User: Which surface of the target does this binder cover? The target is the HU family DNA-binding protein from Sulfobacillus thermosulfidooxidans, and the binder is a 65-residue minibinder.
Target sequence: MYKSDLIRQISDDTLFTLKDTQEIVEAFLNTVTTALAAGEPIHLIGFGTFTTKTLSGRTVRLPDGRSLVLSARTRPVFRPSKSLCAMVDHRG
Starting binder sequence: MSKELRKLKKLLLKLFKRAMKRAKREGASKEEKERAAEFVLTVMGMLAPDDEEFKKEVDEIMKEN

The two are predicted to dock like this:
Amino acid sequence: MYKSDLIRQISDDTLFTLKDTQEIVEAFLNTVTTALAAGEPIHLIGFGTFTTKTLSGRTVRLPDGRSLVLSARTRPVFRPSKSLCAMVDHRG
Amino acid sequence: MSKELRKLKKLLLKLFKRAMKRAKREGASKEEKERAAEFVLTVMGMLAPDDEEFKKEVDEIMKEN
Repeated sequence: MYKSDLIRQISDDTLFTLKDTQEIVEAFLNTVTTALAAGEPIHLIGFGTFTTKTLSGRTVRLPDGRSLVLSARTRPVFRPSKSLCAMVDHRG
Repeated sequence: MSKELRKLKKLLLKLFKRAMKRAKREGASKEEKERAAEFVLTVMGMLAPDDEEFKKEVDEIMKEN
């Protein structure tokens, strides 16, 4: 399922047009992107949490006993709620 | 509420109001209108569950249409 298929399903299930549904979906995705880029998690009650995780770089011990920290990376992660996990487990 | 969430809330209300005006004009069923209201309330309930002003604004729009 691609984004366009999702937009069509939401539009079919509601009274929103395809154009309005696309605007909502894109605004939501932009909101998540912007919030995570600022280090702010997004909690979706009953669904899950979009947050970030810092993946450690490497620490190189220099000959003089000092440490050099090589690049860490911050990556987006999604932590599903227990209810979402349960629904996925009971999927028919 | 963050700046991004305020923008999303405002957009949801704008588009919901527009959808309800079109639904009234085109004679949509009560069930169809309620599904649209349920959608926006579900989205905002996930994002900001304690936003009673949003819930009241959705209810006001439903009463008007």

Expert: It covers a mostly greasy patch. The binder's helix 1 lies over the target's Leu15-Phe16 loop and the helix carrying Asp20, Glu23, Ile24, Ala27 and Phe28. Its helix 2 reaches Ile10, Thr14 and Phe16, then Leu44 and Ile45 at the far end. Nothing here was measured in a laboratory: the structures and the effects on binding are all computed. The starting design is the first template, and a substitution enters the template only if it is predicted to strengthen binding.

User: Take R18E, in the middle of the binder's helix 1. What does reversing that charge do?

Expert: It is predicted to be harmless, with binding about the same, and the template stays as it was. Arg18 forms a salt bridge with the target's Asp20, whereas Glu18 sits near that same acid with like charge. The calculation shows no clear cost, so this salt bridge seems to contribute little.

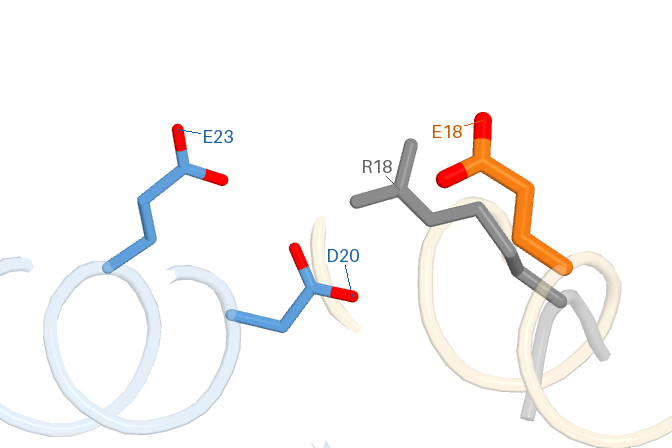
R18E, with the old side chain gray, the new one orange, and target residues Asp20 and Glu23 blue. Only one of the repeated predictions is pictured each time, with dashes for its possible hydrogen bonds; the text goes by what most predictions agree on, which may be fewer bonds.

User: What about a variant with two larger aromatics, A19Y on helix 1 and V40W on helix 2?

Expert: The pair is predicted to weaken binding. In the template, Ala19 and Val40 both rest against the target's Phe16. The variant has no reliable predicted pose, so its new contacts can't be read. Crowding is a plausible cause, but the pair doesn't show which residue is responsible.

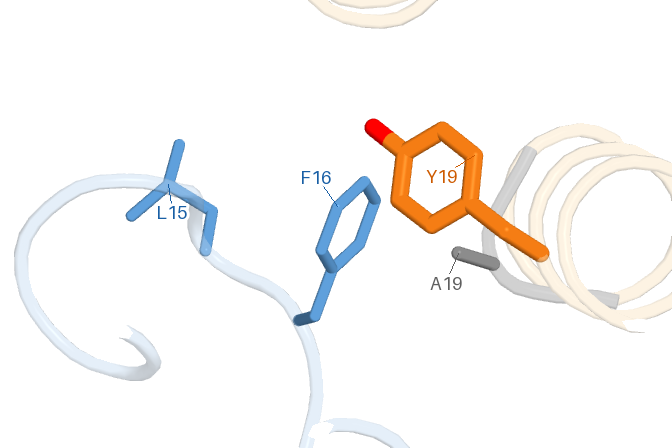
A19Y beside target residues Leu15 and Phe16.

User: And F16W, on helix 1, one aromatic for another?

Expert: The calculation finds it neutral. The binder's Phe16 packs against the target's Phe16, and Trp16 only grazes it. Small shifts nearby go both ways: Leu11 gains Ile24, while Ala28 and Glu32 let go of Leu15. Those changes may offset one another.

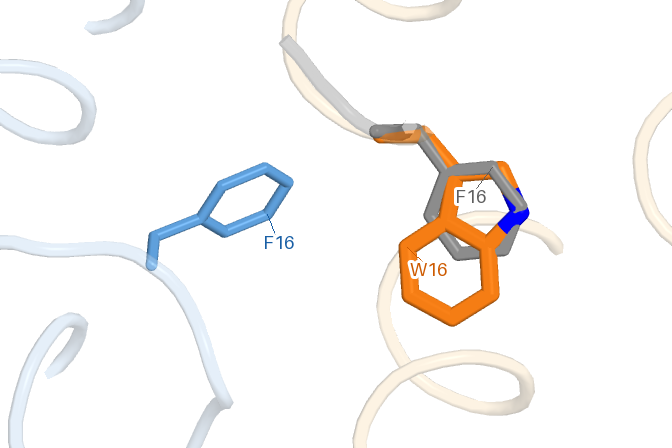
F16W beside the target's Phe16.

User: How does L12V fare, a slightly shorter side chain on helix 1?

Expert: It is computed to be neither favorable nor unfavorable. Leu12 packs on the target's Ile24, and Val12 makes only slight contact there. Valine is still greasy, which may be why the trim is tolerated.

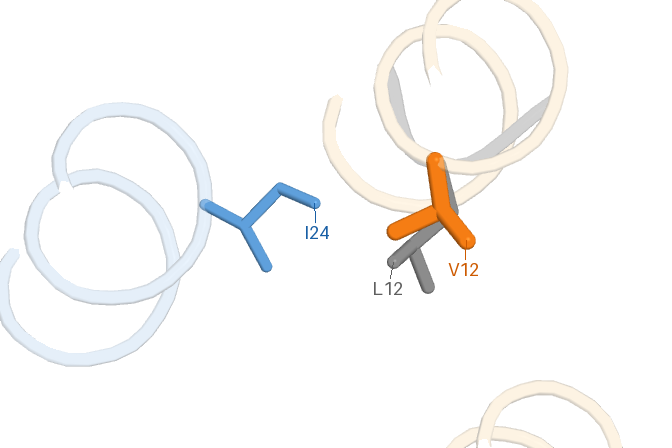
L12V beside the target's Ile24.

User: V40 came up earlier alongside A19Y. What does V40Y do by itself on helix 2?

Expert: Predicted binding hardly moves. Val40 touches the target's Phe16, but Tyr40 holds no lasting contact with the target. Losing that small contact appears affordable. This doesn't clear V40W, since tryptophan is larger still.

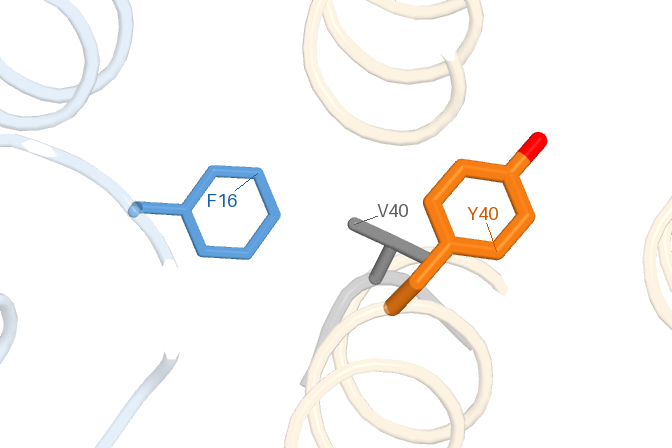
V40Y beside the target's Phe16.

User: Consider F39W on helix 2 together with K56E on helix 3.

Expert: This variant is predicted to strengthen binding, so both substitutions enter the template. Trp39 packs on the same target residues as Phe39 did: Ile10, Thr14 and Phe16. Its larger aromatic surface may help there. Residue 56 has no steady target contact before or after, but the two changes weren't separated, so the credit stays shared.

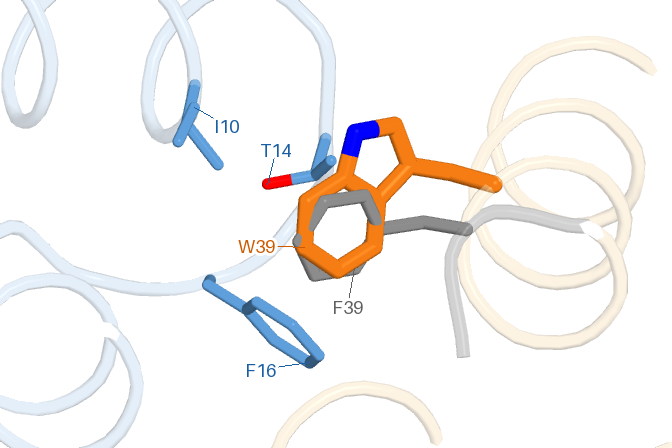
F39W beside target residues Ile10, Thr14 and Phe16.

User: On that new template, what happens with E52K, a charge reversal in a loop?

Expert: It is predicted to be harmless, and it isn't carried forward. Neither Glu52 nor Lys52 steadily touches the target, which fits the lack of effect.

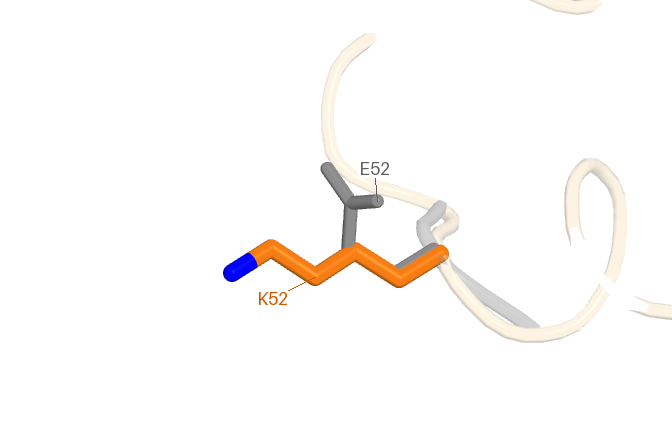
E52K, with no target residue close enough to be drawn.

User: G45F puts a large aromatic near the end of helix 2. Does it matter?

Expert: Not noticeably, according to the calculation. Gly45 just grazes the target's Ile45, while Phe45 packs on it. The added greasy contact brings no predicted gain, and the contacts don't say why.

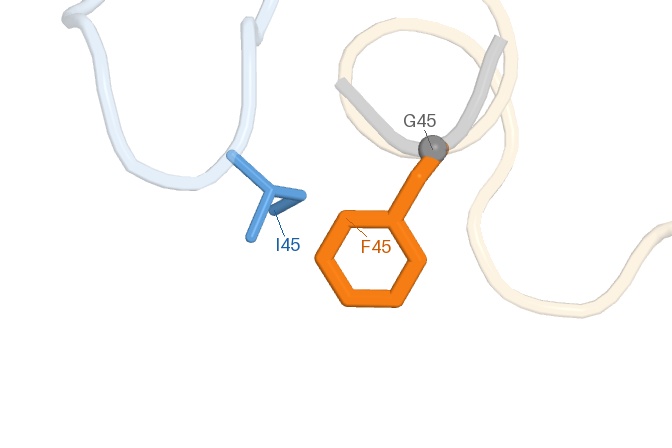
G45F beside the target's Ile45.

User: What if two helix 1 side chains change at once, L8A and R18M?

Expert: The pair leaves predicted binding about level. Leu8 packs on Ile24, Ala27 and Phe28 of the target, and Ala8 loses all three. Met18 gives up the salt bridge with Asp20 and scarcely meets it. Elsewhere, Leu15 gains Ile24 and Met46 gains Phe47, which may compensate.

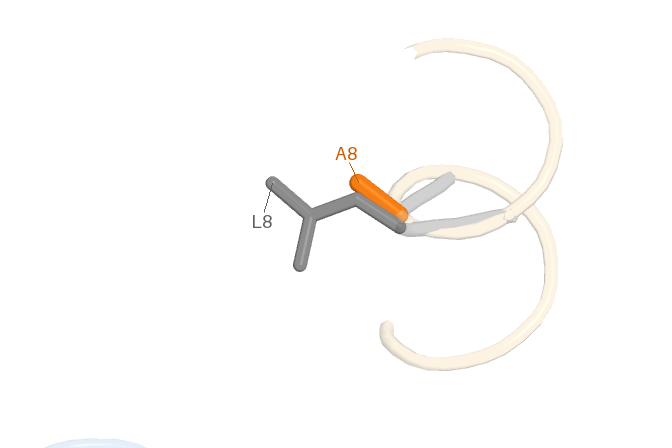
L8A, with the old binder laid onto the new pose and no target residue close enough to be drawn.

User: Then L8A again, this time with L15D on the same helix?

Expert: This one is strongly disfavored by the calculation. Leu15 packs on the target's Asp20 in the template, but the variant has no trustworthy pose to compare. L8A was tolerated alongside R18M, so suspicion falls on L15D, which would place an acid near the target's own Asp20 and Glu23. That remains an inference, because L15D isn't tested alone.

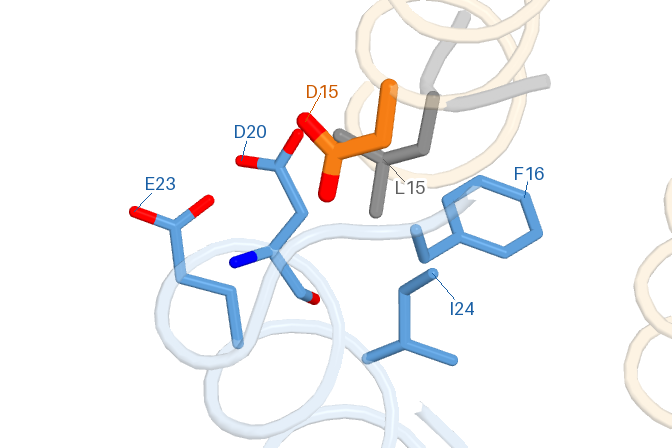
L15D beside target residues Phe16, Asp20, Glu23 and Ile24.

User: With Glu23 nearby, how does L11K on helix 1 do?

Expert: It is predicted to weaken binding. Leu11 packs on the target's Glu23 and Ile24. Lys11 does form a salt bridge with Glu23, and touches Ile24 and Ala27 as well. A charged side chain probably suits that greasy surface less well than leucine, and the salt bridge doesn't make up for it.

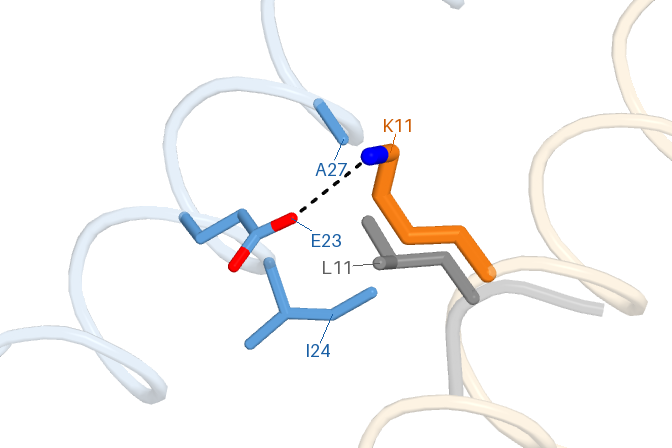
L11K beside target residues Glu23, Ile24 and Ala27.

User: M20F, also on helix 1, swaps one greasy side chain for a bulkier one. What is its effect?

Expert: It is computed to be strongly unfavorable. Met20 packs on the target's Leu15, but Phe20 finds no steady partner. The binder's Phe16 also loses the target's Phe16, and Leu8 loses Ile24. The rigid ring may fit poorly, although a few new contacts form elsewhere.

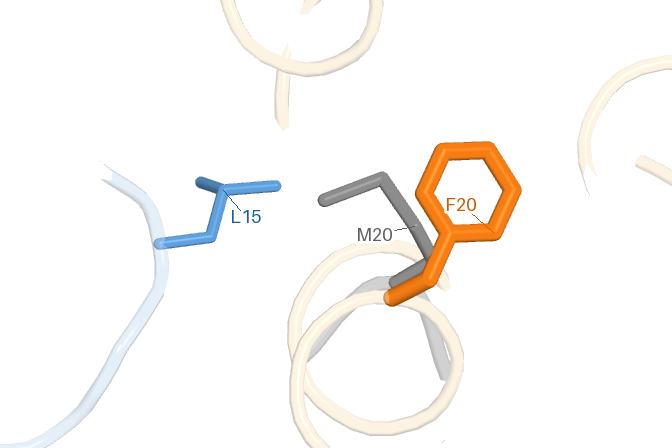
M20F beside the target's Leu15.

User: And two helix 2 substitutions, R35F with M46L?

Expert: Together they are predicted to be very harmful. Leu46 keeps Met46's contact with the target's Leu44 and the backbone hydrogen bond with Ile45. Phe35, like Arg35, only skims Asp13. The binder's Phe16 does lose its contact with the target's Phe16, but that hardly accounts for so large a drop, and the two substitutions can't be told apart.

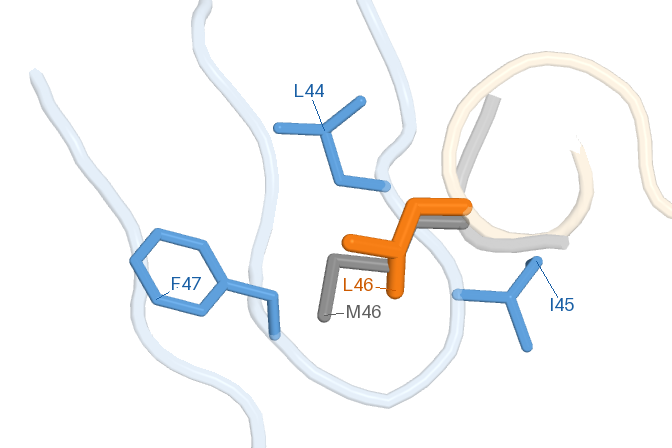
M46L beside target residues Leu44, Ile45 and Phe47.

User: How about L8V on helix 1 with M46E on helix 2?

Expert: The calculation disfavors this variant. Val8 leaves Ile24, Ala27 and Phe28 for the target's Thr31. Glu46 loses both the packing on Leu44 and the backbone hydrogen bond with Ile45. A charge in place of greasy Met46 is a likely burden, but the shares of the two changes are unknown.

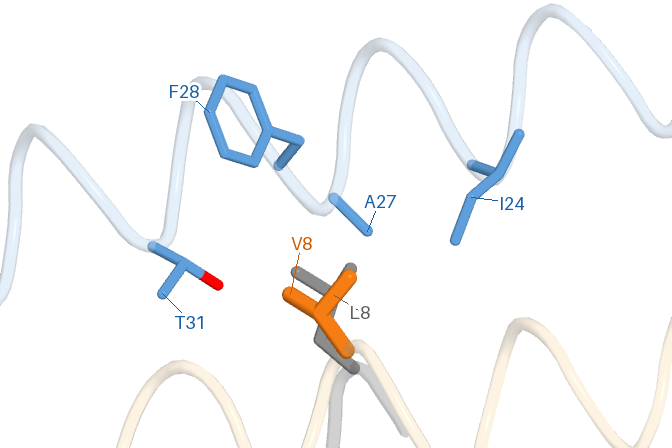
L8V beside target residues Ile24, Ala27, Phe28 and Thr31.

User: L12V made little difference. What about L12Q?

Expert: L12Q is predicted to be harmful. Leu12 packs on the target's Phe16 and Ile24, and Gln12 keeps only Ile24. Set beside the harmless valine, this suggests that polarity is the problem more than lost size.

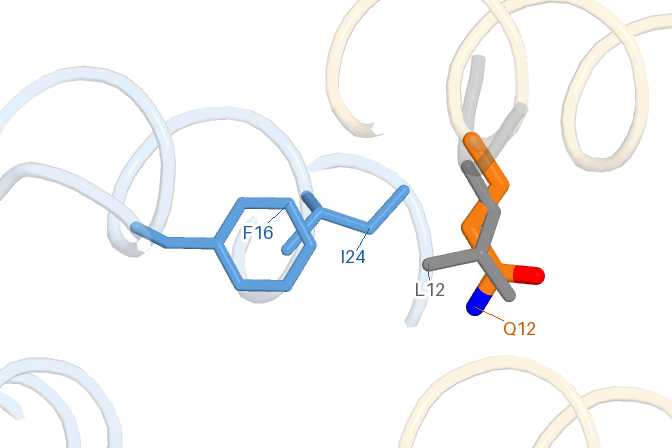
L12Q beside target residues Phe16 and Ile24.

User: And L11F with A19I, both enlarging helix 1 side chains?

Expert: Binding is predicted to weaken severely. In the template, Leu11 meets the target's Glu23 and Ile24, while Ala19 meets Leu15 and Phe16. The variant's pose can't be trusted, so its contacts explain nothing. Excess bulk is a reasonable guess, with no way to assign it to either position.

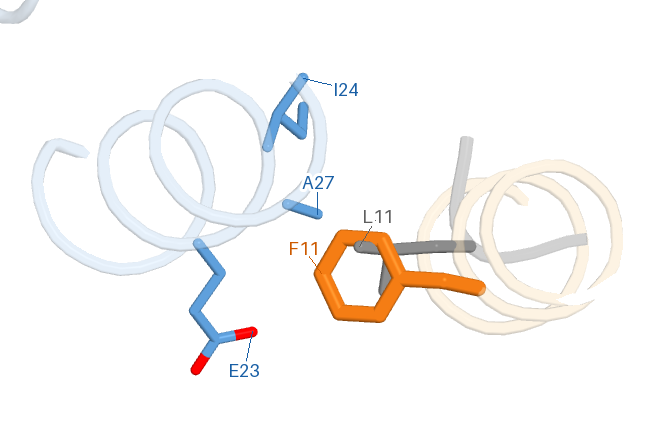
L11F beside target residues Glu23, Ile24 and Ala27.

User: What does F16L do when paired with A19R?

Expert: The pair is computed to be highly unfavorable. Leu16 hardly meets the target's Phe16. Arg19 still packs on Leu15 and Phe16, and its side chain adds a hydrogen bond to Leu15's backbone. Met20 and Ala36, however, both lose Leu15. The extra hydrogen bond doesn't rescue the variant, and the blame can't be divided.

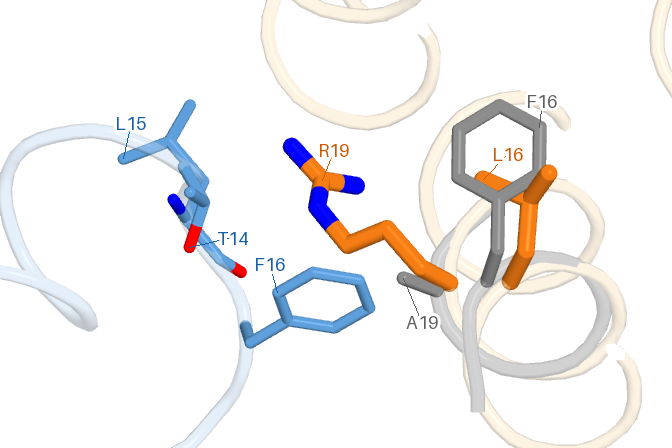
A19R and F16L beside target residues Thr14, Leu15 and Phe16.

User: Position 16 again, with F16H alone?

Expert: F16H is predicted to be helpful, and it joins F39W and K56E in the template. His16 touches the target's Phe16 only lightly, less than Phe16 did. Around it, Leu8 gains Thr31, Leu15 gains Ile24 and Met46 gains Phe47, while Leu8 loses Ile24 and Met20 loses Leu15. These mixed shifts don't clearly explain the gain.

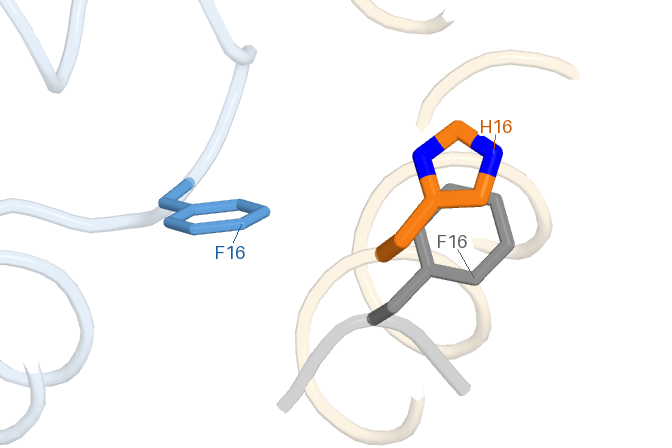
F16H beside the target's Phe16.

User: On the template with His16, what does G45Y do?

Expert: It makes no real difference to predicted binding, and the template is unchanged. Tyr45 packs on the target's Ile45, which Gly45 only brushes. As with G45F, the added contact earns nothing visible.

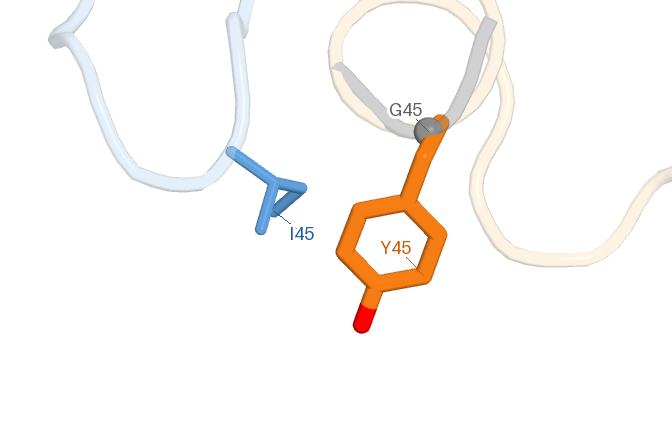
G45Y beside the target's Ile45.

User: Which design comes out best overall, and what does this target want from a binder?

Expert: The best is the starting design with F16H, F39W and K56E, predicted to bind far more strongly than the start.
Final binder sequence: MSKELRKLKKLLLKLHKRAMKRAKREGASKEEKERAAEWVLTVMGMLAPDDEEFKEEVDEIMKEN

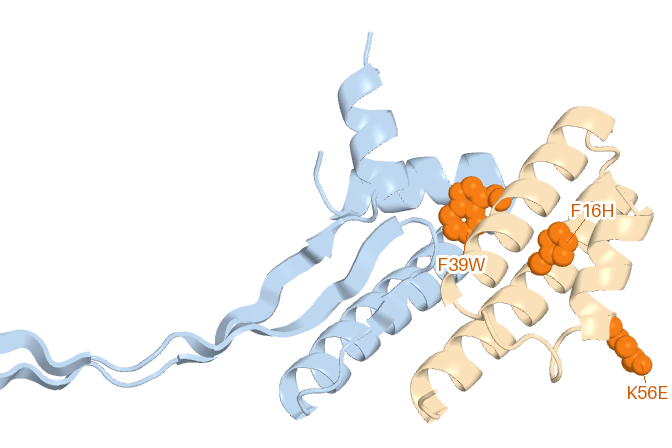
The whole final complex, with the target pale blue, the binder pale orange, and the changed side chains as orange spheres.

User: Which positions carry that interface, and what should a designer avoid?

Expert: The predictions favor a greasy stripe on the binder's helix 1. Leu8, Leu11, Leu12 and Leu15 cover the target's Phe16, Ile24, Ala27 and Phe28. Position 12 accepts valine but not glutamine, and position 11 does worse with lysine. An acid at 15 is suspect, though tested only in a pair. Position 8 is unsettled, since alanine passed in one pair and failed in another.

On helix 2, an aromatic at 39 suits Ile10, Asp13 and Thr14, with tryptophan favored over phenylalanine if K56E isn't the cause. Met46 covers Leu44 and Phe47 and shares a backbone hydrogen bond with Ile45. Both variants that changed it did worse, each alongside another substitution.

Position 16 favors histidine and tolerates tryptophan. Small Ala19 looks worth keeping, since larger residues appeared only in losing pairs, and phenylalanine at 20 is best avoided. The Arg18 salt bridge with Asp20 seems optional, and positions 45 and 52 have little predicted influence. A new contact or salt bridge is no guarantee of stronger predicted binding: what surrounds it matters too.